# Side-chain replacements in an antibody Fv against bacterial phosphoribosylaminoimidazole carboxylase

Target phosphoribosylaminoimidazole carboxylase: MHIGNLLKMLPDSLPCELFEDILSTDRLRIERILSRGQSTPQGEWYDQNEHEWVLLVEGGAVLSIEDPQSGEARLLRLGPGDYLNLPAHQRHRVESTAPDRTTIWLAIFY

Starting Fv, numbered sequentially along each chain: VH: QVQLVQSGAEVKKPGASVKVSCKAFGYTFTEYFIHWVRQAPGQGLEWVGWIYSKTGDTNYAQKFQGRVTMTRDTSISTAYMELSRLRSDDTAVYYCARMRHHGRFLDIWGQGTMVTVSS VL: DIQMTQSPSSVSASVGDRVTIACRASESISKRLNWYQQRPGKAPQLLIYAADSLSSGVPSRFSGSGSGTDFTLTINSLQPEDFATYYCQQTKGYVTTFGGGTKLEIK

Predicted structure:
């Protein structure tokens, strides 16, 4: 049995996003992701083989989700408790994360 | 075109320092990390460290702590790596490379700078 | 730091052969592993990221697999341009390390 707390053990310095494995099996992976002001560079998109379900636990973020049909981006403002499912190859980017506090994400890759 | 252009080859004596420059073209320099990777003749790749161009934050491989300093000048989109107290086993080609955020891979590499340390 | 062990250190093969190159991490890195190809006198180029994602423009004869500590790069039906040195790279956390390389030579 392993007991943890997503809100604890936050680093003092966070020069880039931090991805920490919580659980990894053959069928799924669970990560804590920490952000503090990071964003995806212009012209860069995340495009991944895995499905990703993600919950914003604390902090704030804005995501841009590409509509695969039109190519147009949809902006989503996320706060604590908000979640979304990003199917494999769904292009997305982080437009912003709160610079003055740590944004804590729980991500499930399946 | 997106590219990284490095300064020219250097020949140094043991105990000296070298400073290699890496100028970025065709992308927003401050949005990315620059990694430094070296390769001794006939050997594999060895990570030296990174600098975040926006903030100047650095992280160095433990082997180079205390001997390497990475800096940048955002006004000219240029990163620098300085290695001090050189010794013969520092002879290598030194690459700078841009880290892409997605996948954290090094997508654009400079041409390499040969640093030769000999008496 | 996480040590990355590549095997074999070199391999001789013929055009058309299938080759498998292994990379082992000293601790779990999930799928945080990239593969690079380096031709003589050139900087490395990305082939595979996140263990199994093919980089844009890389021929489909290249594939990656693995998770945790054990990873493989497979090249199906070798072409003349595939004779090069291959490196794995772990990207867990803020520190990255490379494997020692595998030199693929023409038989």
């Amino acid at each position: 049995m392993h007991i943890g707390n997503l809100l604890k053990m936050l680093p003092d310095s966070l020069p880039c996003e931090l991805f920490e494995d919580i659980l990894s099996t053959d069928r799924l992976r669970i990560e804590r992701i920490l952000s503090r002001g990071q964003s995806t560079p212009q012209g860069e998109w995340y495009d991944q083989n895995e499905h990703e379900w993600v919950l914003l636990v604390e902090g704030g973020a804005v995501l841009s989700i590409e509509d695969p049909q039109s190519g147009e981006a949809r902006l989503l403002r996320l706060g604590p408790g908000d979640y979304l499912n990003l199917p494999a190859h769904q292009r997305h980017r982080v437009e912003s994360t709160a610079p003055d506090r740590t944004t804590i994400w729980l991500a499930i890759f399946y | 075109q997106v590219q990284l252009v490095q300064s020219g080859a250097e020949v140094k004596k043991p105990g000296a320092s070298v400073k290699v420059s890496c100028k970025a073209f065709g992308y927003t320099f401050t949005e990315y990390f620059i990694h430094w990777v070296r390769q001794a003749p006939g050997q594999g790749l060895e990570w030296v460290g990174w600098i975040y161009s926006k903030t100047g934050d650095t992280n160095y491989a433990q082997k180079f702590q205390g001997r390497v300093t990475m800096t940048r000048d955002t006004s000219i989109s240029t990163a620098y790596m300085e290695l001090s107290r050189l010794r013969s086993d520092d002879t290598a080609v030194y690459y700078c490379a841009r880290m892409r955020h997605h996948g954290r891979f090094l997508d654009i590499w400079g041409q390499g700078t040969m640093v030769t340390v000999s008496s | 730091d996480i040590q990355m062990t590549q095997s074999p250190s070199s391999v001789s093969a013929s055009v058309g052969d299938r080759v498998t190159i292994a990379c082992r991490a000293s601790e779990s890195i999930s799928k945080r592993l990239n593969w690079y190809q380096q031709r003589p006198g050139k900087a490395p180029q990305l082939l595979i990221y996140a263990a199994d994602s093919l980089s844009s423009g890389v021929p489909s004869r290249f594939s990656g697999s693995g998770s945790g500590t054990d990873f493989t790069l497979t090249i199906n039906s070798l072409q003349p341009e595939d004779f090069a040195t291959y490196y794995c790279q772990q990207t867990k956390g803020y520190v990255t390390t490379f494997g020692g390389g595998t030199k693929l030579e023409i038989k």

All structures are modeled, and the effects on binding are estimates that no experiment has tested.

1. Isoleucine in place of VH Phe33, glutamine for VH His102, valine for VL Ile29 and lysine for VL Arg32 are together predicted to strengthen binding. The smaller VH Ile33 still meets target Cys16, which VH Trp50 now reaches too. VH Gln102 preserves hydrogen bonds to target Glu44 and Asp47. VL Lys32 leaves target Phe19 but keeps the salt bridges to target Asp21 and Glu31, while VL Val29 makes no lasting contact. No single replacement can be credited, and all carry forward into the current lead.

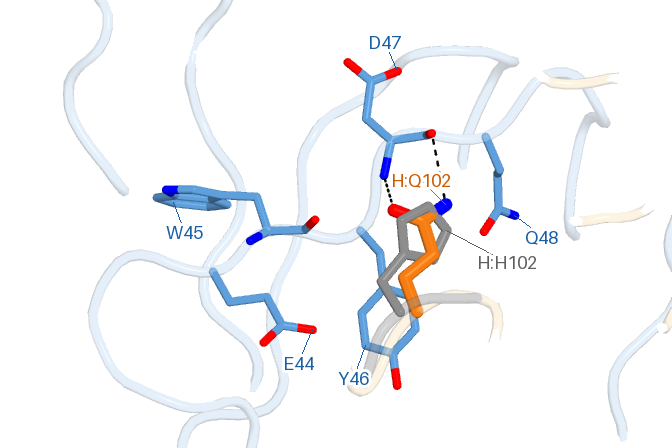
Glutamine (orange) in place of VH His102 (gray), with target Glu44 through Gln48 (blue). The close-ups each come from a single predicted structure, whose polar contacts are dashed; the text goes by what most predictions agree on, which may be fewer bonds.

2. Valine in place of VH Tyr52, with asparagine for VL Ser53, is expected to enhance affinity. The compact, nonpolar valine sits against target Pro15, which tyrosine only grazes. Asparagine retains the hydrogen bond to target Asn49 and adds packing. Either closer fit could contribute, and this candidate becomes the current lead.

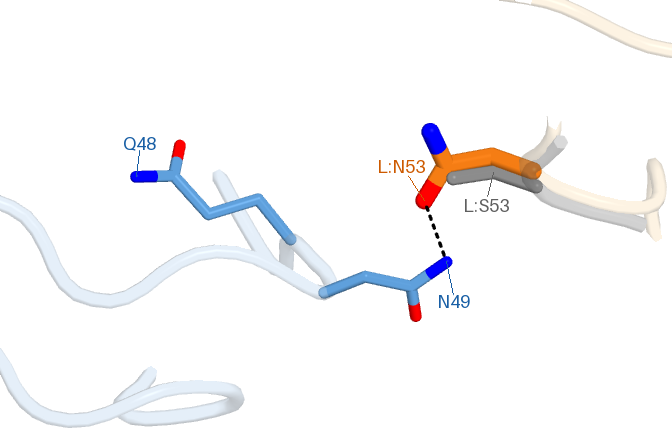
Asparagine in place of VL Ser53, with target Gln48 and Asn49.

3. Alanine in place of VH Val52, tyrosine for VH Arg100 and serine for VL Tyr94 are predicted to weaken binding. Alanine scarcely reaches target Pro15, and serine loses the aromatic ring's hold on target Pro15, Cys16 and Leu18, probably leaving that nonpolar patch poorly covered. VH Tyr100 also exchanges a salt bridge to target Glu44 for a hydrogen bond.

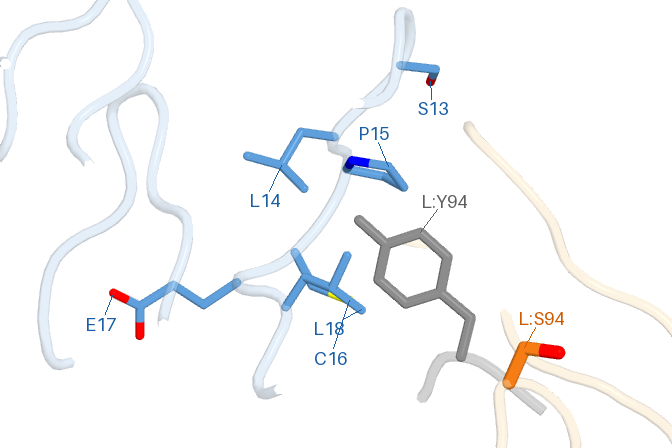
Serine in place of VL Tyr94, with target Ser13 through Leu18.

4. Arginine in place of VH Met99, glutamine for VH Arg100 and leucine for VH Arg104 are expected to enhance affinity. Leucine gives up a hydrogen bond to the target Glu17 backbone but offers target Phe19 a nonpolar partner. Glutamine replaces the salt bridge to target Glu44 with a hydrogen bond, and VH Arg99 merely brushes target Cys16. The benefit may be partly indirect, since VH His101 gains packing against target Thr40 and Glu44 and a hydrogen bond to the target Trp45 backbone. This is now the current lead.

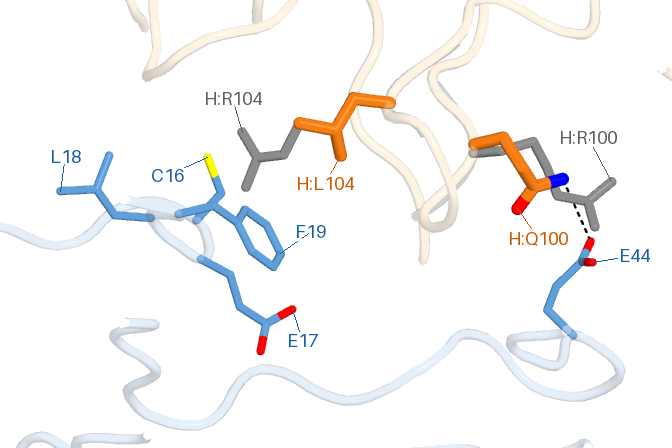
Leucine and glutamine in place of VH Arg104 and Arg100, with target Glu17, Phe19 and Glu44.

5. Histidine in place of VH Tyr32, leucine for VH Ile33 and serine for VL Asn53 are expected to reduce affinity. Both VH replacements preserve their contacts. The likelier costs are serine's lost packing against target Asn49 and VH His101's lost hydrogen bond to target Trp45.

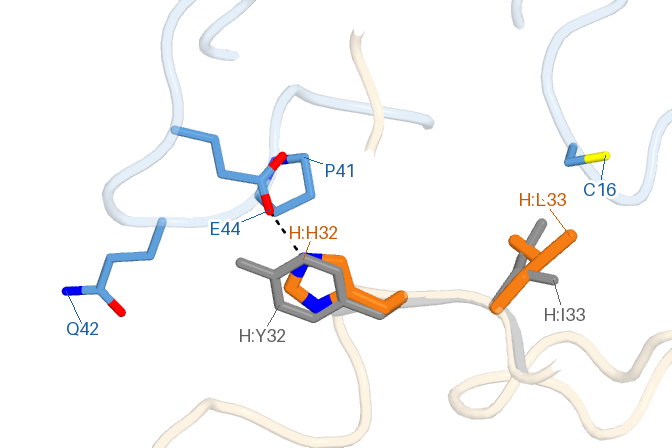
Histidine and leucine in place of VH Tyr32 and Ile33, with target Cys16, Pro41 and Glu44.

6. Alanine in place of VH Trp50, with phenylalanine for VH Leu104, is predicted to weaken binding sharply. Phenylalanine still lies against target Phe19, whereas alanine loses the indole's packing against target Pro15 and Cys16. Removing that broad surface is the more plausible cause.

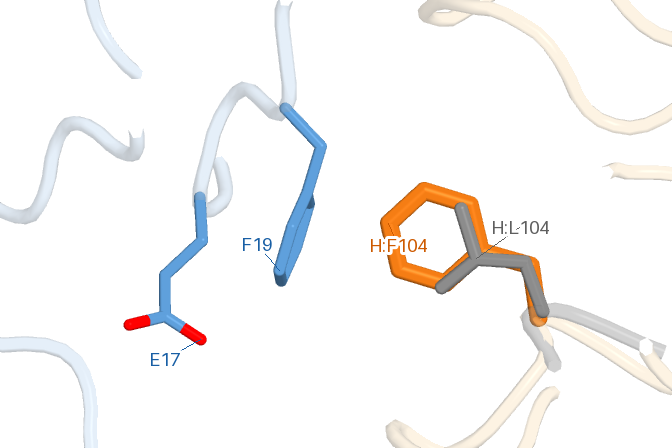
Phenylalanine in place of VH Leu104, with target Glu17 and Phe19.

7. Glutamate in place of VH Asp57, methionine for VL Ser30 and isoleucine for VL Asp52 are expected to reduce affinity greatly. Methionine trades a hydrogen bond to target Asp21 for packing against target Asp21 and Ile22. Isoleucine loses a glancing contact with target Asn49, while glutamate stays on target Pro15. Nonpolar side chains may suit the polar sites badly.

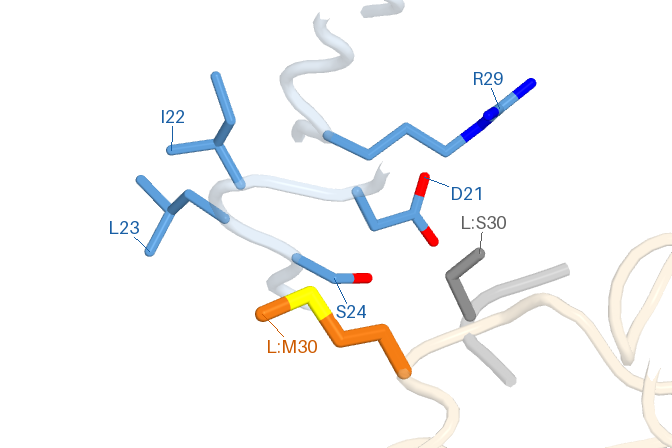
Methionine in place of VL Ser30, with target Asp21, Ile22 and Arg29.

8. Aspartate in place of VH Gln100, arginine for VL Lys31, glutamate for VL Ser55 and tryptophan for VL Tyr94 are predicted to weaken binding. Tryptophan extends to target Pro11 and Leu14, but aspartate loses the hydrogen bond to target Glu44, and arginine brings positive charge near target Arg29. VL Glu55 stays off the target, and VL Lys32 loses its salt bridge to target Asp21. Poorer electrostatics may outweigh the extra packing.

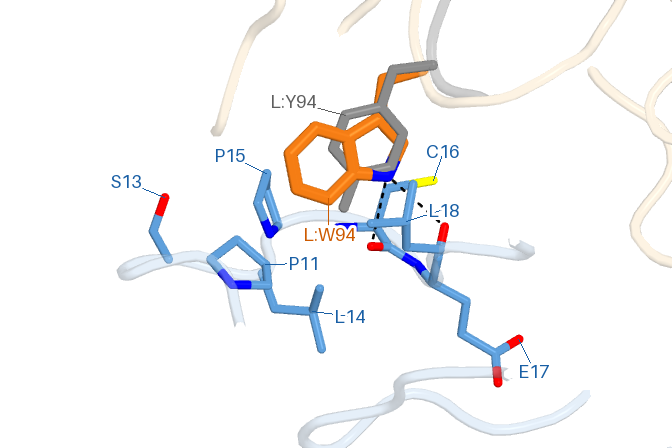
Tryptophan in place of VL Tyr94, with target Pro11 and Ser13 through Leu18.

9. Proline in place of VH Ser53, asparagine for VH Gln100, tyrosine for VH Gly103 and threonine for VL Asn53 are expected to leave affinity about the same. Asparagine and threonine lose hydrogen bonds to target Glu44 and Asn49, respectively. Proline makes no stable contact, and tyrosine skims target Asp47 through Asn49. A new hydrogen bond from VH Gln102 to target Gln48 may compensate. The current lead stays.

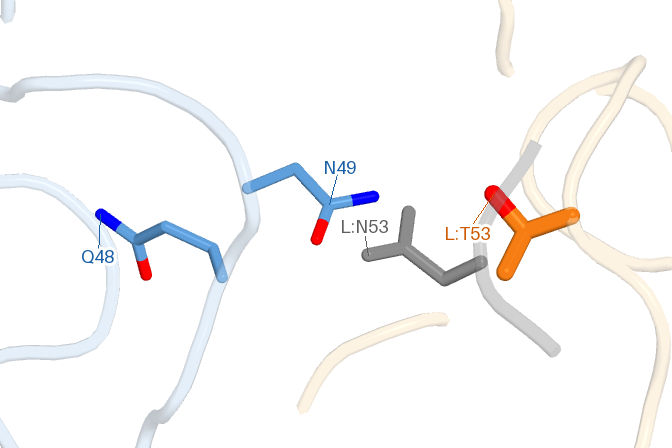
Threonine in place of VL Asn53, with target Gln48 and Asn49.

10. Serine in place of VH Gln100, histidine for VH Gln102, arginine for VL Lys31 and tryptophan for VL Tyr94 are predicted to weaken binding markedly. Serine, histidine and tryptophan lose hydrogen bonds to target Glu44, Asp47 and Cys16, respectively, although the latter two form others. Arginine gains a salt bridge to target Glu50 but sits near the like-charged target Arg29. These mixed changes do not readily explain so large a drop.

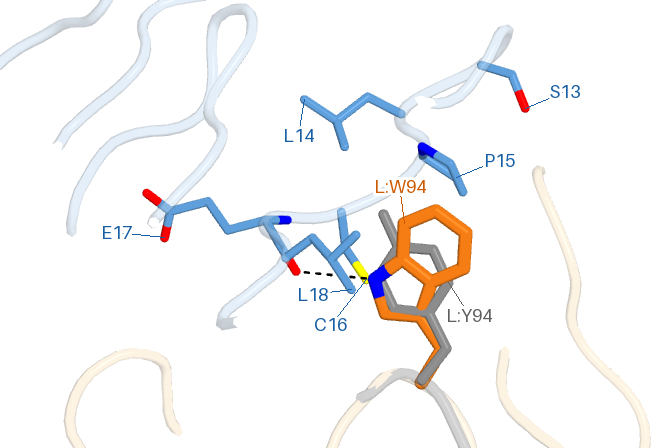
Tryptophan in place of VL Tyr94, with target Ser13 through Leu18.

11. Tyrosine in place of VH Asp57, lysine for VH His101, histidine for VL Asp52 and isoleucine for VL Tyr94 are expected to reduce affinity severely. This candidate cannot be placed reliably on the target, so its contacts are unknown. In the current lead, the VH His101 and VL Tyr94 rings each fit a target loop, and losing both could remove important anchors.

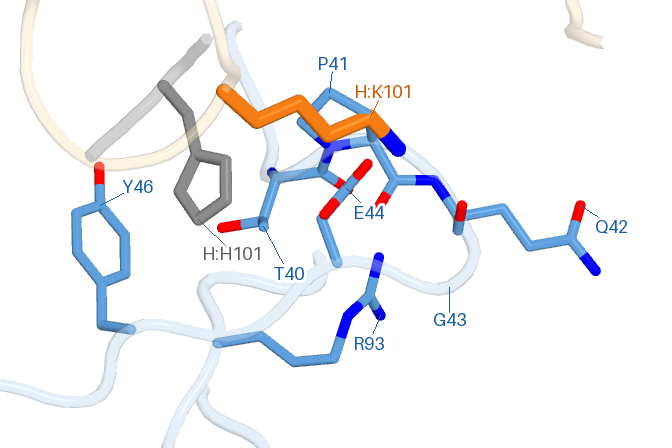
Lysine in place of VH His101, overlaid on the current lead's pose, with target Thr40 through Glu44 and Tyr46.

12. Aspartate in place of VH Glu31, threonine for VH Val52, glycine for VH Gln100 and threonine for VL Val95 are predicted to weaken binding. The shorter aspartate no longer reaches target Gln42. Glycine loses the hydrogen bond to target Glu44, which now lies near VH Asp107, a possible repulsion. VH Thr52 still meets target Pro15, and VL Thr95 makes no persistent contact.

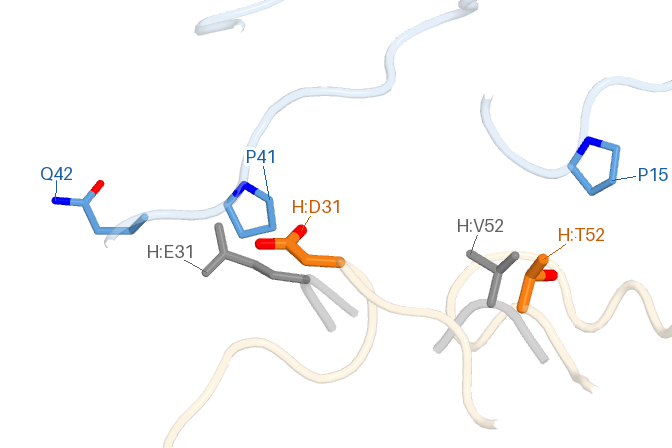
Aspartate and threonine in place of VH Glu31 and Val52, with target Pro15, Pro41 and Gln42.

13. Histidine in place of VH Gln102, with tryptophan for VL Tyr94, is expected to reduce affinity. Histidine bonds to target Glu44 instead of the target Asp47 backbone, while VH Tyr32 loses its own bond to that glutamate, suggesting competition. Tryptophan adds contacts with target Leu14 and Glu17, so broader contact does not guarantee a better prediction.

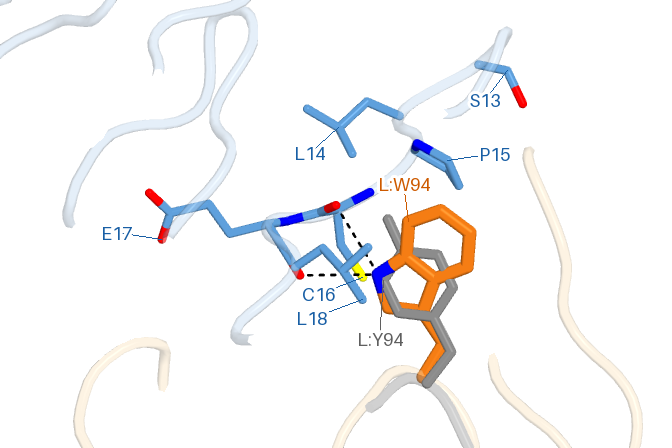
Tryptophan in place of VL Tyr94, with target Ser13 through Leu18.

14. Serine in place of both VH Asp57 and VH Gln102, with proline for VL Gly93, is predicted to weaken binding. Proline gains packing against target Leu18 and Phe19, but VH Ser57 hardly reaches target Pro15. VH Ser102 gives up target Asp47 for target Glu44, perhaps unsettling VH Tyr32 and His101, which lose their existing hydrogen bonds.

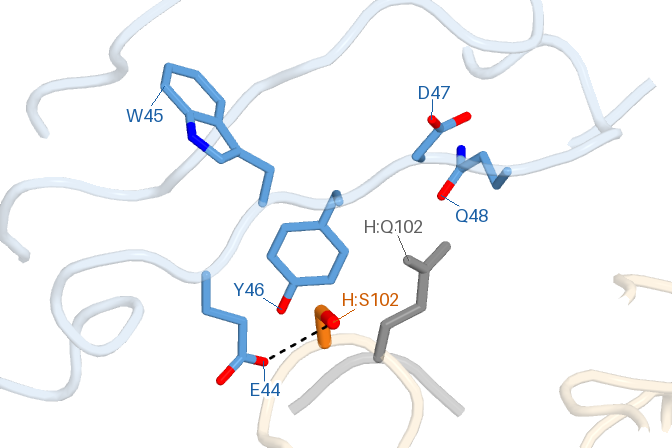
Serine in place of VH Gln102, with target Glu44 through Gln48.

15. Arginine in place of VH Tyr32, asparagine for VH Gln102, alanine for VL Lys31 and valine for VL Gly93 are expected to reduce affinity drastically. The original side chains engage target Pro41, Glu44, Tyr46, Asp47 and Arg29, and valine might crowd target Leu18 and Phe19. No dependable binding arrangement emerges, so the cause remains uncertain.

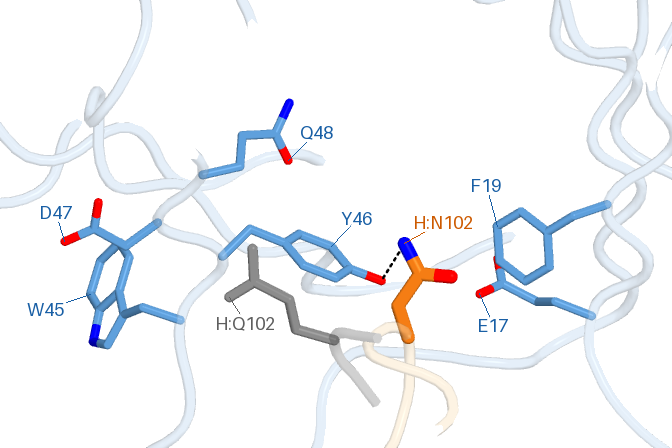
Asparagine in place of VH Gln102, with target Trp45 through Gln48.

16. Glycine in place of VH Leu104, arginine for both VL Lys31 and Lys32, and tryptophan for VL Tyr94 are predicted to weaken binding greatly. Glycine loses the packing against target Phe19, and VL Arg32 reaches that ring but loses the salt bridge to target Asp21. Tryptophan's wider reach and a salt bridge from VL Arg31 to target Glu50 apparently cannot compensate.

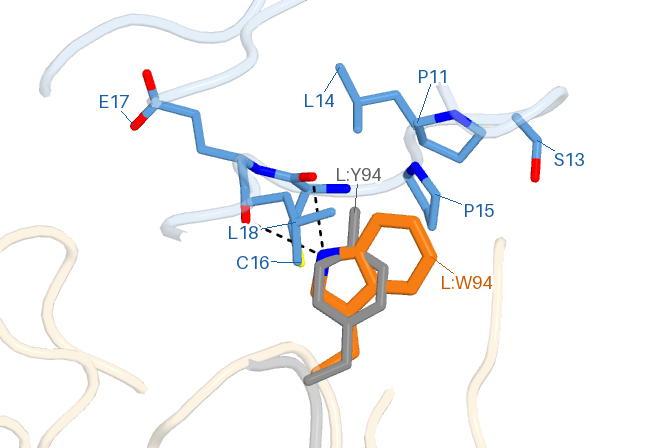
Tryptophan in place of VL Tyr94, with target Pro11 and Ser13 through Leu18.

17. Valine in place of VH Arg99, with methionine for VL Tyr94, is expected to reduce affinity sharply. Methionine preserves the packing but lacks tyrosine's hydroxyl, and the hydrogen bond to the target Cys16 backbone disappears. Valine loses only a marginal contact, yet VH His101 changes partners, so VH Arg99 may help shape their shared loop.

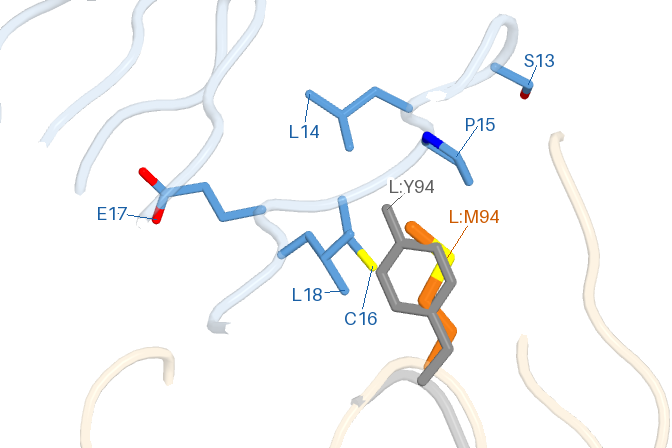
Methionine in place of VL Tyr94, with target Ser13 through Leu18.

18. Aspartate in place of VH Glu31, with glycine for VH Gln100, is predicted to weaken binding. As in candidate 12, their hydrogen bonds to target Gln42 and Glu44 vanish, as does VH His101's bond to target Trp45. This pair is therefore unfavorable even without the threonines, though its members' effects cannot be separated.

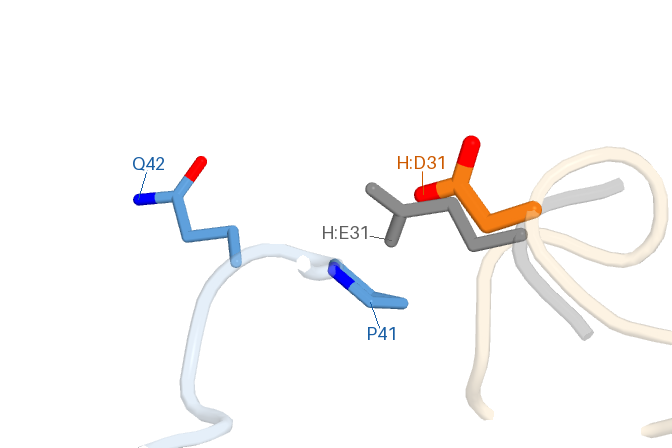
Aspartate in place of VH Glu31, with target Pro41 and Gln42.

Candidate 4, which also carries the replacements from candidates 1 and 2, is the best overall and is predicted to bind far more strongly than the starting Fv.

Final sequence: VH: QVQLVQSGAEVKKPGASVKVSCKAFGYTFTEYIIHWVRQAPGQGLEWVGWIVSKTGDTNYAQKFQGRVTMTRDTSISTAYMELSRLRSDDTAVYYCARRQHQGLFLDIWGQGTMVTVSS VL: DIQMTQSPSSVSASVGDRVTIACRASESVSKKLNWYQQRPGKAPQLLIYAADNLSSGVPSRFSGSGSGTDFTLTINSLQPEDFATYYCQQTKGYVTTFGGGTKLEIK

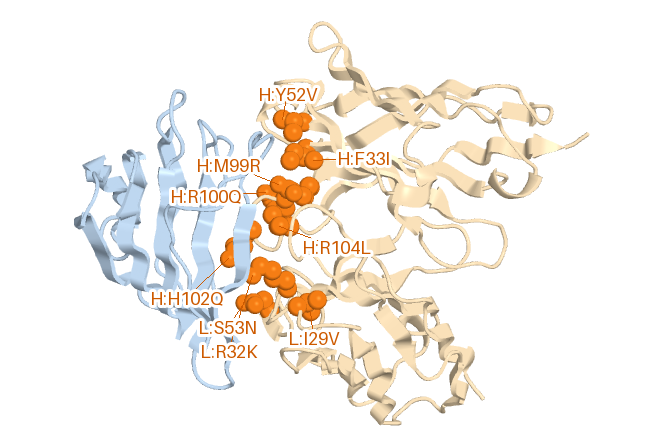
The final complex, with the target pale blue, the Fv pale orange and the replaced side chains as orange spheres.

The predictions favor covering the target's Pro15, Cys16 and Leu18 patch with aromatic VH Trp50 and VL Tyr94, which also bonds to the backbone, and compact, nonpolar VH Ile33 and Val52. Target Phe19 suits a hydrophobic partner such as VH Leu104. The target loop from Thr40 to Asn49 favors side chains with the reach to pack and hydrogen-bond: VH His101 centrally, supported by VH Glu31, Tyr32 and Gln102, with VH Gln100 and VL Asn53 apparently more negotiable. Target Asp21 suits a small polar partner at VL Ser30 and shares the positive VL Lys32 with target Glu31.

Although replacements are only assessed in groups, the predictions argue against stripping the hydrophobic anchors, exchanging VL Tyr94 even for tryptophan, placing nonpolar residues at the polar sites, or bringing like charges near target Arg29 and Glu44.